Researcher: A valine in an exposed loop, followed by a glycine, marks this site on a MaoC-like domain-containing protein from a Candidatus Lokiarchaeota archaeon. The binder is an antibody Fv, numbered sequentially along each chain.

Target: MNETSFKVENLTVGQELPSYSVKVESKIYRRYNRLIREINPIHLNKSYAQKLGFENIVVAGNFLFTFIPKWILDWIPIPSALKKATVYFENPVYPDEEIIHKGTIQEIEELSGQIKVICEYHVEKGDGTPTSKGKIILNFKK

Starting design: VH: EVQLVESGGGLVQPGGSLRLSCAASGFTLSVYIMHWVRQAPGKGLEWVAAINARSDTTYYADSVKGRFTISADTSKNTAYLQMNSLRAEDTAVYYCSRPLKKYTLGVWGQGTLVTVSS VL: DIQMTQSPSSLSASVGDRVTITCRASQDISDYLAWYQQKPGKAPKLLIYSADTRKSGVPSRFSGSRSGTDFTLTISSLQPEDFATYYCQQSYDITLTFGQGTKVEIK

A model of the two together, with the target as the first chain:
Amino acid sequence: MNETSFKVENLTVGQELPSYSVKVESKIYRRYNRLIREINPIHLNKSYAQKLGFENIVVAGNFLFTFIPKWILDWIPIPSALKKATVYFENPVYPDEEIIHKGTIQEIEELSGQIKVICEYHVEKGDGTPTSKGKIILNFKK
Amino acid sequence: EVQLVESGGGLVQPGGSLRLSCAASGFTLSVYIMHWVRQAPGKGLEWVAAINARSDTTYYADSVKGRFTISADTSKNTAYLQMNSLRAEDTAVYYCSRPLKKYTLGVWGQGTLVTVSS
Amino acid sequence: DIQMTQSPSSLSASVGDRVTITCRASQDISDYLAWYQQKPGKAPKLLIYSADTRKSGVPSRFSGSRSGTDFTLTISSLQPEDFATYYCQQSYDITLTFGQGTKVEIK
Repeated sequence: MNETSFKVENLTVGQELPSYSVKVESKIYRRYNRLIREINPIHLNKSYAQKLGFENIVVAGNFLFTFIPKWILDWIPIPSALKKATVYFENPVYPDEEIIHKGTIQEIEELSGQIKVICEYHVEKGDGTPTSKGKIILNFKK
Repeated sequence: EVQLVESGGGLVQPGGSLRLSCAASGFTLSVYIMHWVRQAPGKGLEWVAAINARSDTTYYADSVKGRFTISADTSKNTAYLQMNSLRAEDTAVYYCSRPLKKYTLGVWGQGTLVTVSS
Repeated sequence: DIQMTQSPSSLSASVGDRVTITCRASQDISDYLAWYQQKPGKAPKLLIYSADTRKSGVPSRFSGSRSGTDFTLTISSLQPEDFATYYCQQSYDITLTFGQGTKVEIK
């Protein structure tokens, strides 16, 4: 965010969102599992996950999804604008891996004194392996 | 009604210059990344350039980098393609286009012919 | 650059035939693929975007599908107005690329 306030009229269809990279830190993920009282062994037990063909415990989709609001609010610090986000998971993410969020503005619609901005995004590992994708819907008052 | 109208095409000698215009109506040009696409006679479609007028960001195909300049005048709702150092292989119909979504080109003008011939 | 390999380069067909045109991307482009129809002397017209979504006003005989990096345009029952050249285009990256085109001719 610059020193001036955000202006929705500066957005353009086809514009790329600022990229957002984050390391999925094992320590933080284990704390998350404890706080939500995770019981699924695929997220807790390496040997169990390896028997199912995974390299390690698999980071839960709900944890990964928490990065979406962080990403968007870093770009546009207007919490009320973030209306909806969806996700489809493609490949597993393991603890201590880095993931990169990338997106573009697909549509800008003016509806009854509001401006609706539809973004599409994907998430990938450092080597380009896709991990998830989805949509983000933002609404702004005119 | 959403419309794009190209103009400025014509016959020019190699090494010459032309400026193409793309007048937009029925929408605000700067909301969209605007594109130029060309088609040589009997050939396929080739992307040429794009502009995000709000961020002043421009993009060019390798074949035209350094010779062509895309620009926009938002007060006139018009995009431009300045073509310098023209070559015979630049002979084509030039279309401007506006996306429907992202980089999918939903609105096209009728095109303007550029002929580069000695 | 993302290369789009389109086949066939031409085909001959009769009214009522089912026509299939294929486009392959040189890398994963998700579903960011568009199909255009172009008649002689006219600008291209968008038919399909997002691999399988028809643009408003496009007849239901046109359909698109995706399998990995392979994309297909199908015309279920060819009509006289469908004789044209068809192009695929990746809409994944700002440096747009098109297939070389498929000319559909009257048999």

How do they meet?

Modeller: Every structure and binding effect here is computed, and none is measured. The three heavy-chain CDRs surround the target's Glu9 to Gly14, including that valine, Val13. CDR-H3 also reaches the strand carrying Thr104 to Glu107, and light Tyr32 meets target Glu120. Each round modifies the template, the best design so far.

Researcher: The first round is heavy R54N. Arg54, in CDR-H2, lies against target Glu9 and Asn10 and hydrogen-bonds to the backbone of Glu9 and Leu11. Can the mutation be regarded as beneficial?

Modeller: Yes, it is predicted to be highly beneficial, and this becomes the template. Asn54 bonds to the backbone of target Glu9 and Asn10, rests on Asn10 and adds a bond to Thr12. A short amide probably serves these partners with less flexibility to give up than arginine.

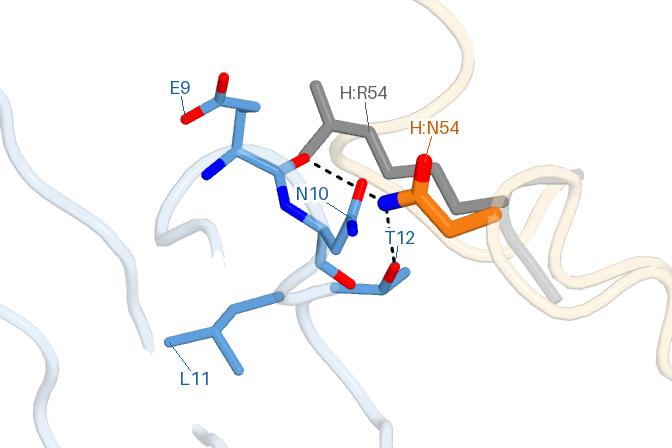
Heavy R54N beside target Glu9 to Thr12, with the old side chain gray, the new one orange and the target blue. Each close-up shows one of several predicted models, with close polar atoms joined by dashes; some don't hold up in repeat predictions, and the text doesn't count them.

Researcher: Next is heavy V31Y+K101L. Val31, in CDR-H1, makes a backbone hydrogen bond with target Val13, and Lys101, in CDR-H3, forms a salt bridge with Glu107. Is the change favourable?

Modeller: No, the prediction is strongly unfavourable. Tyr31 keeps the backbone bond and reaches target Glu9, Ile108, Glu110 and Ile115, while heavy Thr28 gains bonds to Glu110. But Leu101 only grazes Val13 and Gln106, and heavy Ser30 and Asn52 lose bonds to Thr12. The missing salt bridge may matter, though the two mutations cannot be separated.

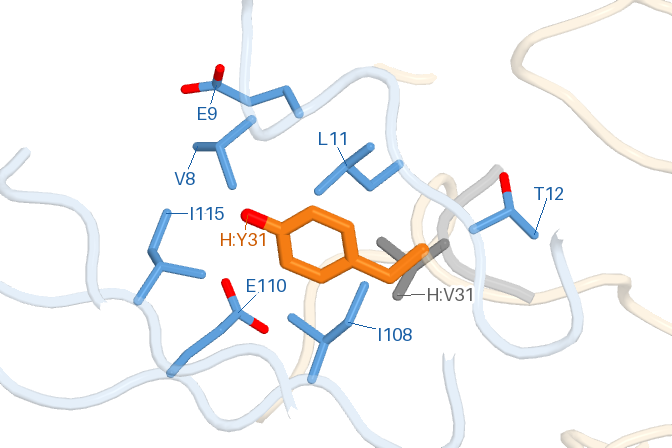
Heavy V31Y among target Glu9, Ile108, Glu110 and Ile115.

Researcher: Heavy N54L replaces the amide that bonds to target Glu9, Asn10 and Thr12. Does it gain or lose affinity?

Modeller: It loses a great deal of predicted affinity, and the Fv cannot be placed reliably. Leucine is similar in size, but its side chain cannot hydrogen-bond, which likely explains the loss.

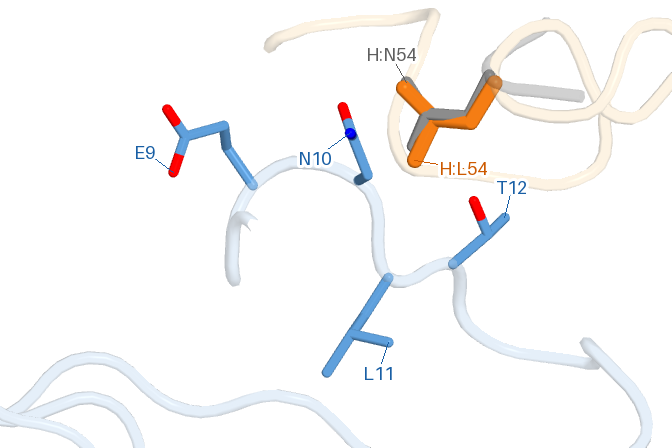
Heavy N54L laid onto the template's pose, near target Glu9 to Thr12.

Researcher: Heavy Y32L changes the CDR-H1 ring resting on target Val13. Is that beneficial?

Modeller: No, it is predicted to be very detrimental, leaving the binding mode uncertain. Leucine is hydrophobic too, so tyrosine's particular shape or polarity may be needed.

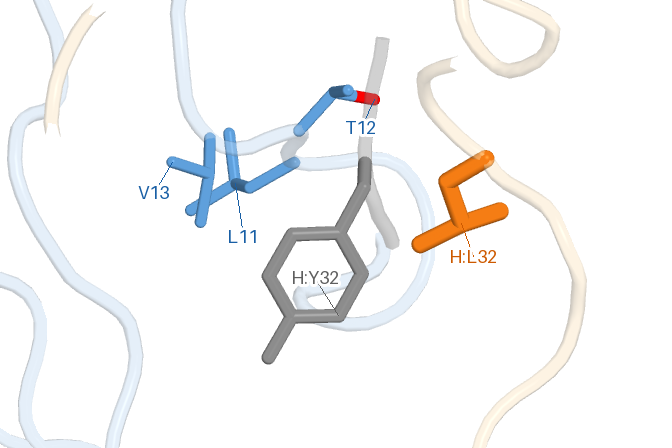
Heavy Y32L laid onto the template's pose, near target Leu11 to Val13.

Researcher: What about heavy N54D, again replacing the amide at target Glu9, Asn10 and Thr12? Is it favourable?

Modeller: It is computed to be highly unfavourable, with no dependable orientation. Aspartate keeps the shape but cannot donate hydrogen bonds to backbone carbonyls, and its charge may repel target Glu9.

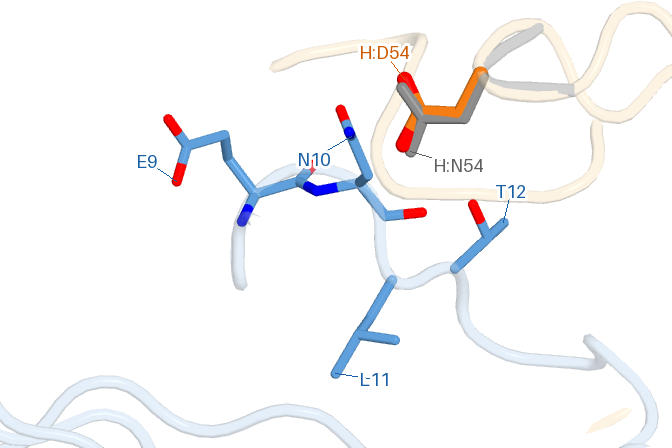
Heavy N54D laid onto the template's pose, near target Glu9 to Thr12.

Researcher: Light Y32L alters the CDR-L1 tyrosine that hydrogen-bonds to target Glu120. What happens to affinity?

Modeller: Predicted affinity falls. Leu32 makes no lasting contact, and heavy Lys102 stops leaning on target Gln106. Leucine presumably lacks both the reach and the hydroxyl that the glutamate calls for.

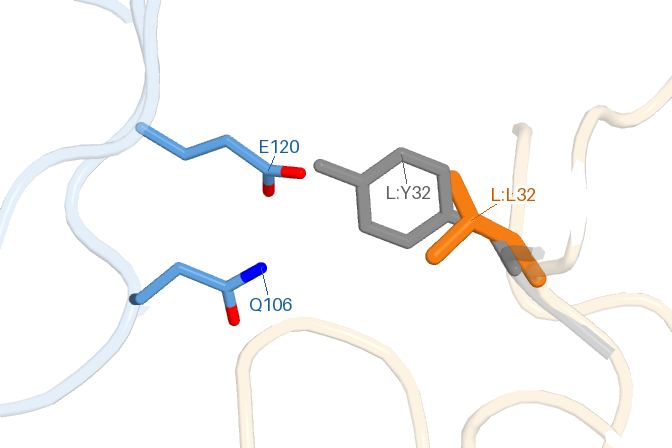
Light Y32L near target Gln106 and Glu120.

Researcher: Heavy K101R changes the lysine paired with target Glu107. Can it be called beneficial?

Modeller: No, it is predicted to be inconsequential, so the template keeps lysine. Arg101 retains the Glu107 salt bridge and adds another to Glu120. Either positive side chain seems to suit this acidic spot, and the extra pairing brings no evident gain.

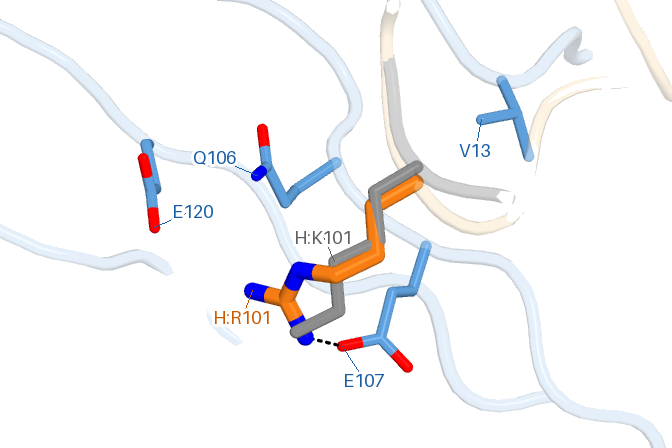
Heavy K101R with target Val13, Gln106, Glu107 and Glu120.

Researcher: Now heavy Y103N. Tyr103, in CDR-H3, covers target Gly14 and hydrogen-bonds to its backbone. Is this favourable?

Modeller: No, it is predicted to be strongly unfavourable, and no convincing complex emerges. Glycine leaves the backbone open to a flat ring, and asparagine is probably too small to cover it.

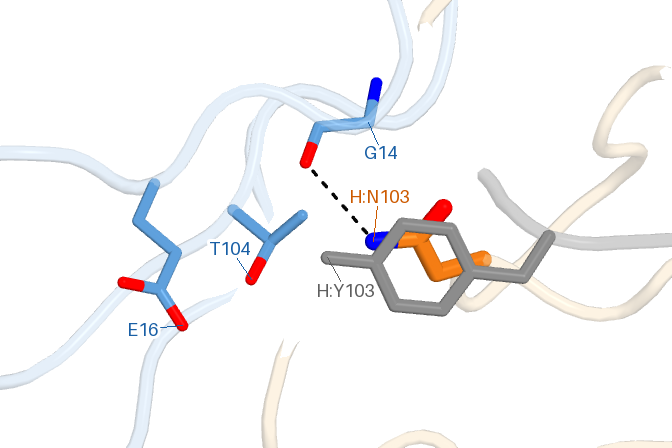
Heavy Y103N near target Gly14, Glu16 and Thr104.

Researcher: Heavy K102Q+Y103L replaces that ring on target Gly14 along with Lys102, which lies along Thr104 and Gln106 and shares a backbone bond with Gln106. Is affinity gained or lost?

Modeller: Much is lost in the prediction, and the placement becomes unreliable. Removing the ring could be enough, but the lysine changes too, so neither takes sole blame.

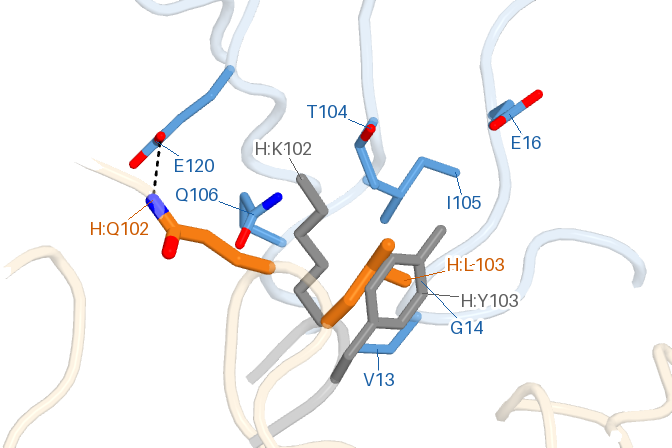
Heavy K102Q+Y103L near target Gly14, Thr104 and Gln106.

Researcher: Heavy I33P changes the CDR-H1 isoleucine touching target Gly14. Is it beneficial?

Modeller: No, it is modelled as very detrimental, without a trustworthy pose. Proline shortens the side chain, removes the backbone NH and restricts the loop; any of these might disturb the fit in this template.

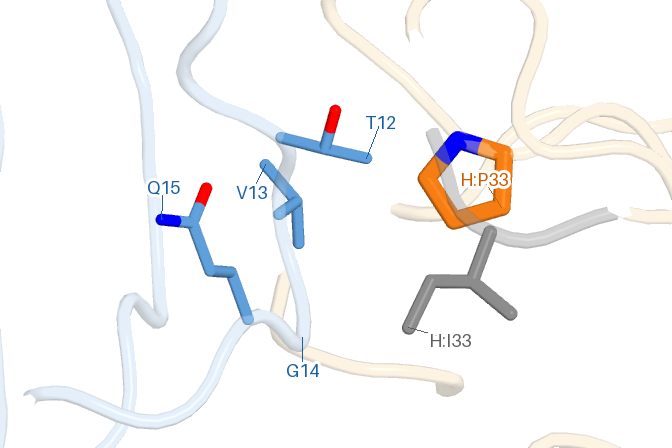
Heavy I33P beside target Thr12 to Gln15.

Researcher: Is heavy K102N favourable? It replaces just the lysine lying along target Thr104 and Gln106.

Modeller: The prediction is highly unfavourable, with the Fv's position unresolved. The lysine has no salt bridge here, so its long, slender chain may be what fits against the strand.

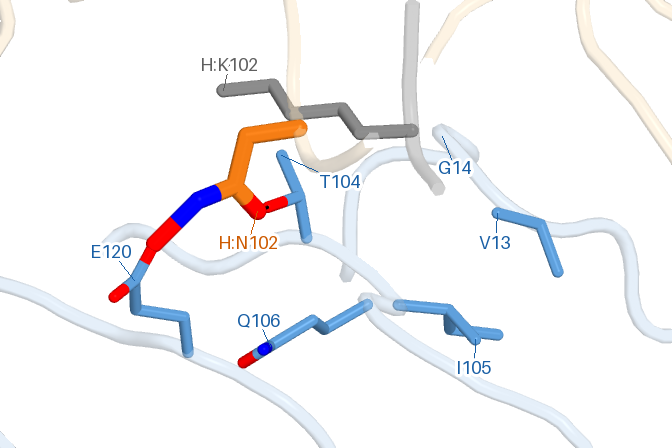
Heavy K102N near target Thr104, Gln106 and Glu120.

Researcher: Heavy N54M returns to the amide bonded to target Glu9, Asn10 and Thr12. Does affinity rise or fall?

Modeller: Predicted affinity falls sharply, and no clear binding mode remains. Like leucine and aspartate, methionine has no side-chain donor. Arginine and asparagine both do, which suggests that donating hydrogen bonds is this position's job.

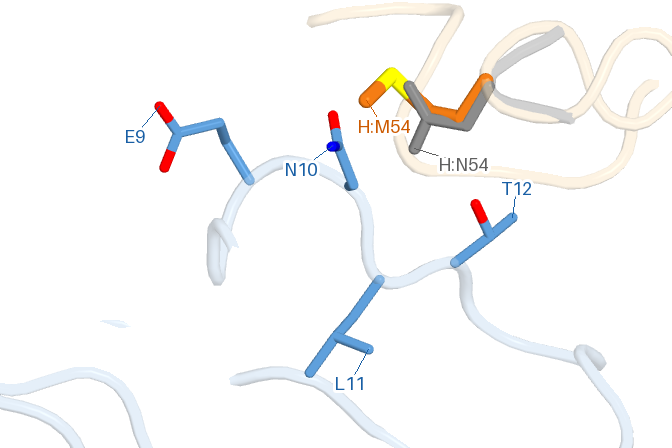
Heavy N54M laid onto the template's pose, near target Glu9 to Thr12.

Researcher: Heavy Y32F+Y103S changes the tyrosines on target Val13 and Gly14, respectively. Is the pair beneficial?

Modeller: No, it is predicted to be severely detrimental, and the docking is uncertain. Serine, like asparagine, probably leaves Gly14 uncovered, so this cannot tell us whether heavy Tyr32 needs its hydroxyl.

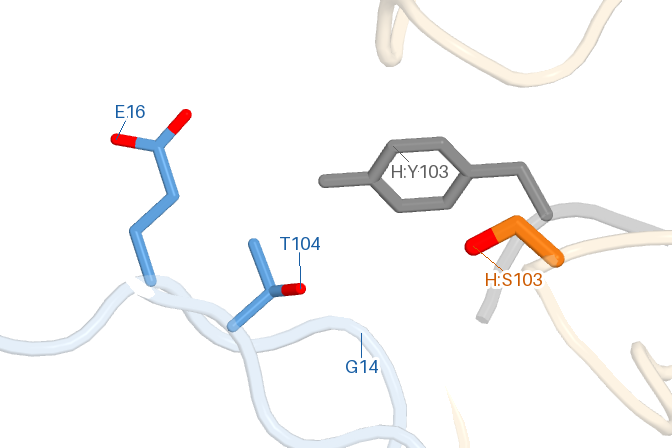
Heavy Y103S laid onto the template's pose, near target Gly14, Glu16 and Thr104.

Researcher: Heavy K101T + light Y32H replaces the salt bridge partner of target Glu107 and the hydrogen bond partner of Glu120. Is that favourable?

Modeller: No, it is computed to be very unfavourable, with no credible placement. Threonine is uncharged and histidine is shorter than tyrosine, so both glutamates may go unserved. The individual effects are unknown.

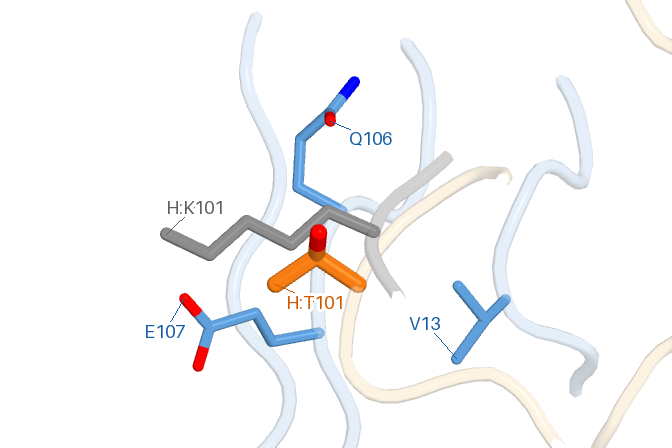
Heavy K101T near target Val13, Gln106 and Glu107.

Researcher: Heavy Y32R+I33L alters the side chains touching target Val13 and Gly14. Does it gain or lose affinity?

Modeller: It loses heavily in predicted affinity and has no settled pose. A flexible, charged arginine is plausibly a poor cover for valine, although leucine's different branching could also contribute.

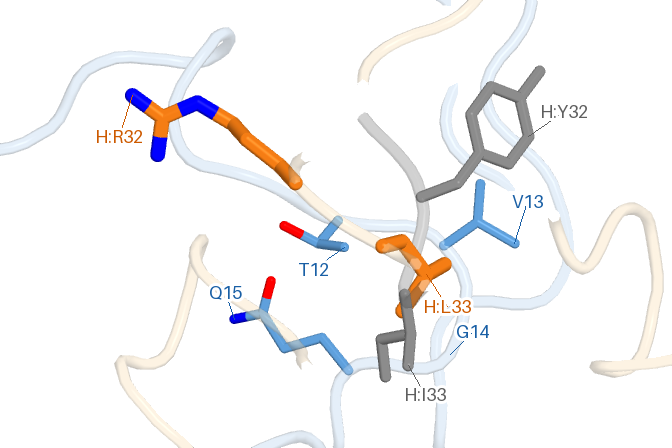
Heavy Y32R+I33L laid onto the template's pose, near target Thr12 to Gln15.

Researcher: Next is heavy V31F+I33P. Val31 has the backbone bond with target Val13, and Ile33 touches Gly14. Can this be regarded as beneficial?

Modeller: Yes, it is predicted to be beneficial, and it becomes the template. Phe31 keeps the backbone bond and nestles against target Glu9, Ile108, Glu110 and Ile115, while Pro33 contacts Val13. Heavy Thr28 gains bonds to Glu110, and heavy Tyr32 bonds to the Ile108 backbone. In exchange, heavy Asn52 leaves Thr12 and Asn54 loses its Glu9 bond.

Since I33P alone fares badly, Phe31 appears to make the difference, probably by covering the target's isoleucines. Phe31 is untested alone, so proline may help beside it or merely be tolerated. Tyr31 reaches the same patch in a variant that fares poorly, so filling it is no guarantee.

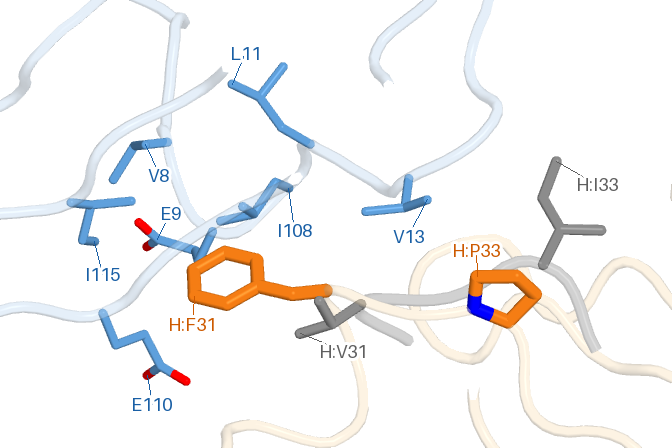
Heavy V31F+I33P with target Glu9, Val13, Ile108, Glu110 and Ile115.

Researcher: Heavy A53S+K102R changes Ala53, which has no steady target contact, and Lys102, which lies along target Thr104 and Gln106. Is it favourable?

Modeller: No, it is predicted to be unfavourable. Ser53 makes no steady contact either. Arg102 still touches Gln106 but loses Thr104 and the backbone bond, and light Tyr32 loses a bond it has to Gln106 in this template. New heavy-chain contacts with target Glu9, Asn10 and Thr12 do not compensate. Arginine's broader tip may fit the strand less well, though an effect of serine cannot be excluded.

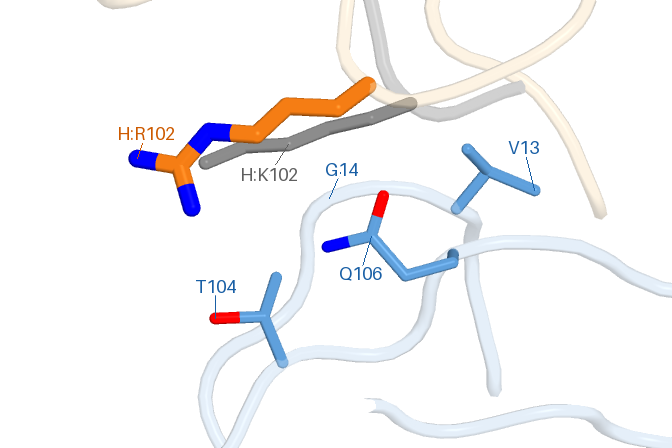
Heavy K102R near target Val13, Gly14, Thr104 and Gln106.

Researcher: Which design is best overall?

Modeller: The one carrying heavy V31F+I33P+R54N. It is predicted to bind far better than the start, with moderate confidence in the modelled interface.

Final design: VH: EVQLVESGGGLVQPGGSLRLSCAASGFTLSFYPMHWVRQAPGKGLEWVAAINANSDTTYYADSVKGRFTISADTSKNTAYLQMNSLRAEDTAVYYCSRPLKKYTLGVWGQGTLVTVSS VL: DIQMTQSPSSLSASVGDRVTITCRASQDISDYLAWYQQKPGKAPKLLIYSADTRKSGVPSRFSGSRSGTDFTLTISSLQPEDFATYYCQQSYDITLTFGQGTKVEIK

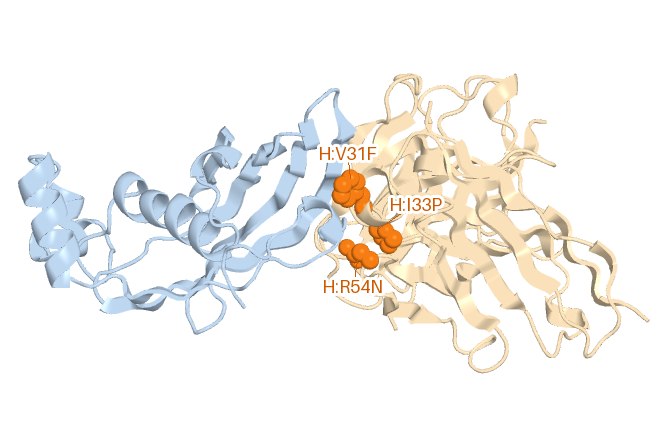
The whole final complex, target pale blue and binder pale orange, with side chains that differ from the start as orange spheres.

Researcher: What does this target want from a binder?

Modeller: The predictions favor a close wrap around its Val13 and Gly14, with backbone bonding from heavy position 31 and tyrosines at heavy 32 and 103. Heavy Phe31, accompanied by Pro33, extends the interface onto target Ile108 and Ile115, with heavy Thr28 bonding to Glu110. The backbone around target Asn10 prefers a short, neutral donor, heavy Asn54.

Along the strands, they favor lysine at heavy 102 against target Thr104 and Gln106, and light Tyr32 reaching Gln106 and Glu120. A positive residue at heavy 101 suits target Glu107 and Glu120, although in the final design Lys101 pairs with Glu120 and sits near the like charge of target Lys135.

They argue against hydrophobic or acidic residues at heavy 54, smaller replacements for the contacting tyrosines, shortening heavy Lys102, and proline at heavy 33 without Phe31. Both variants that remove the charge at heavy 101 also fare poorly, though each carries another mutation.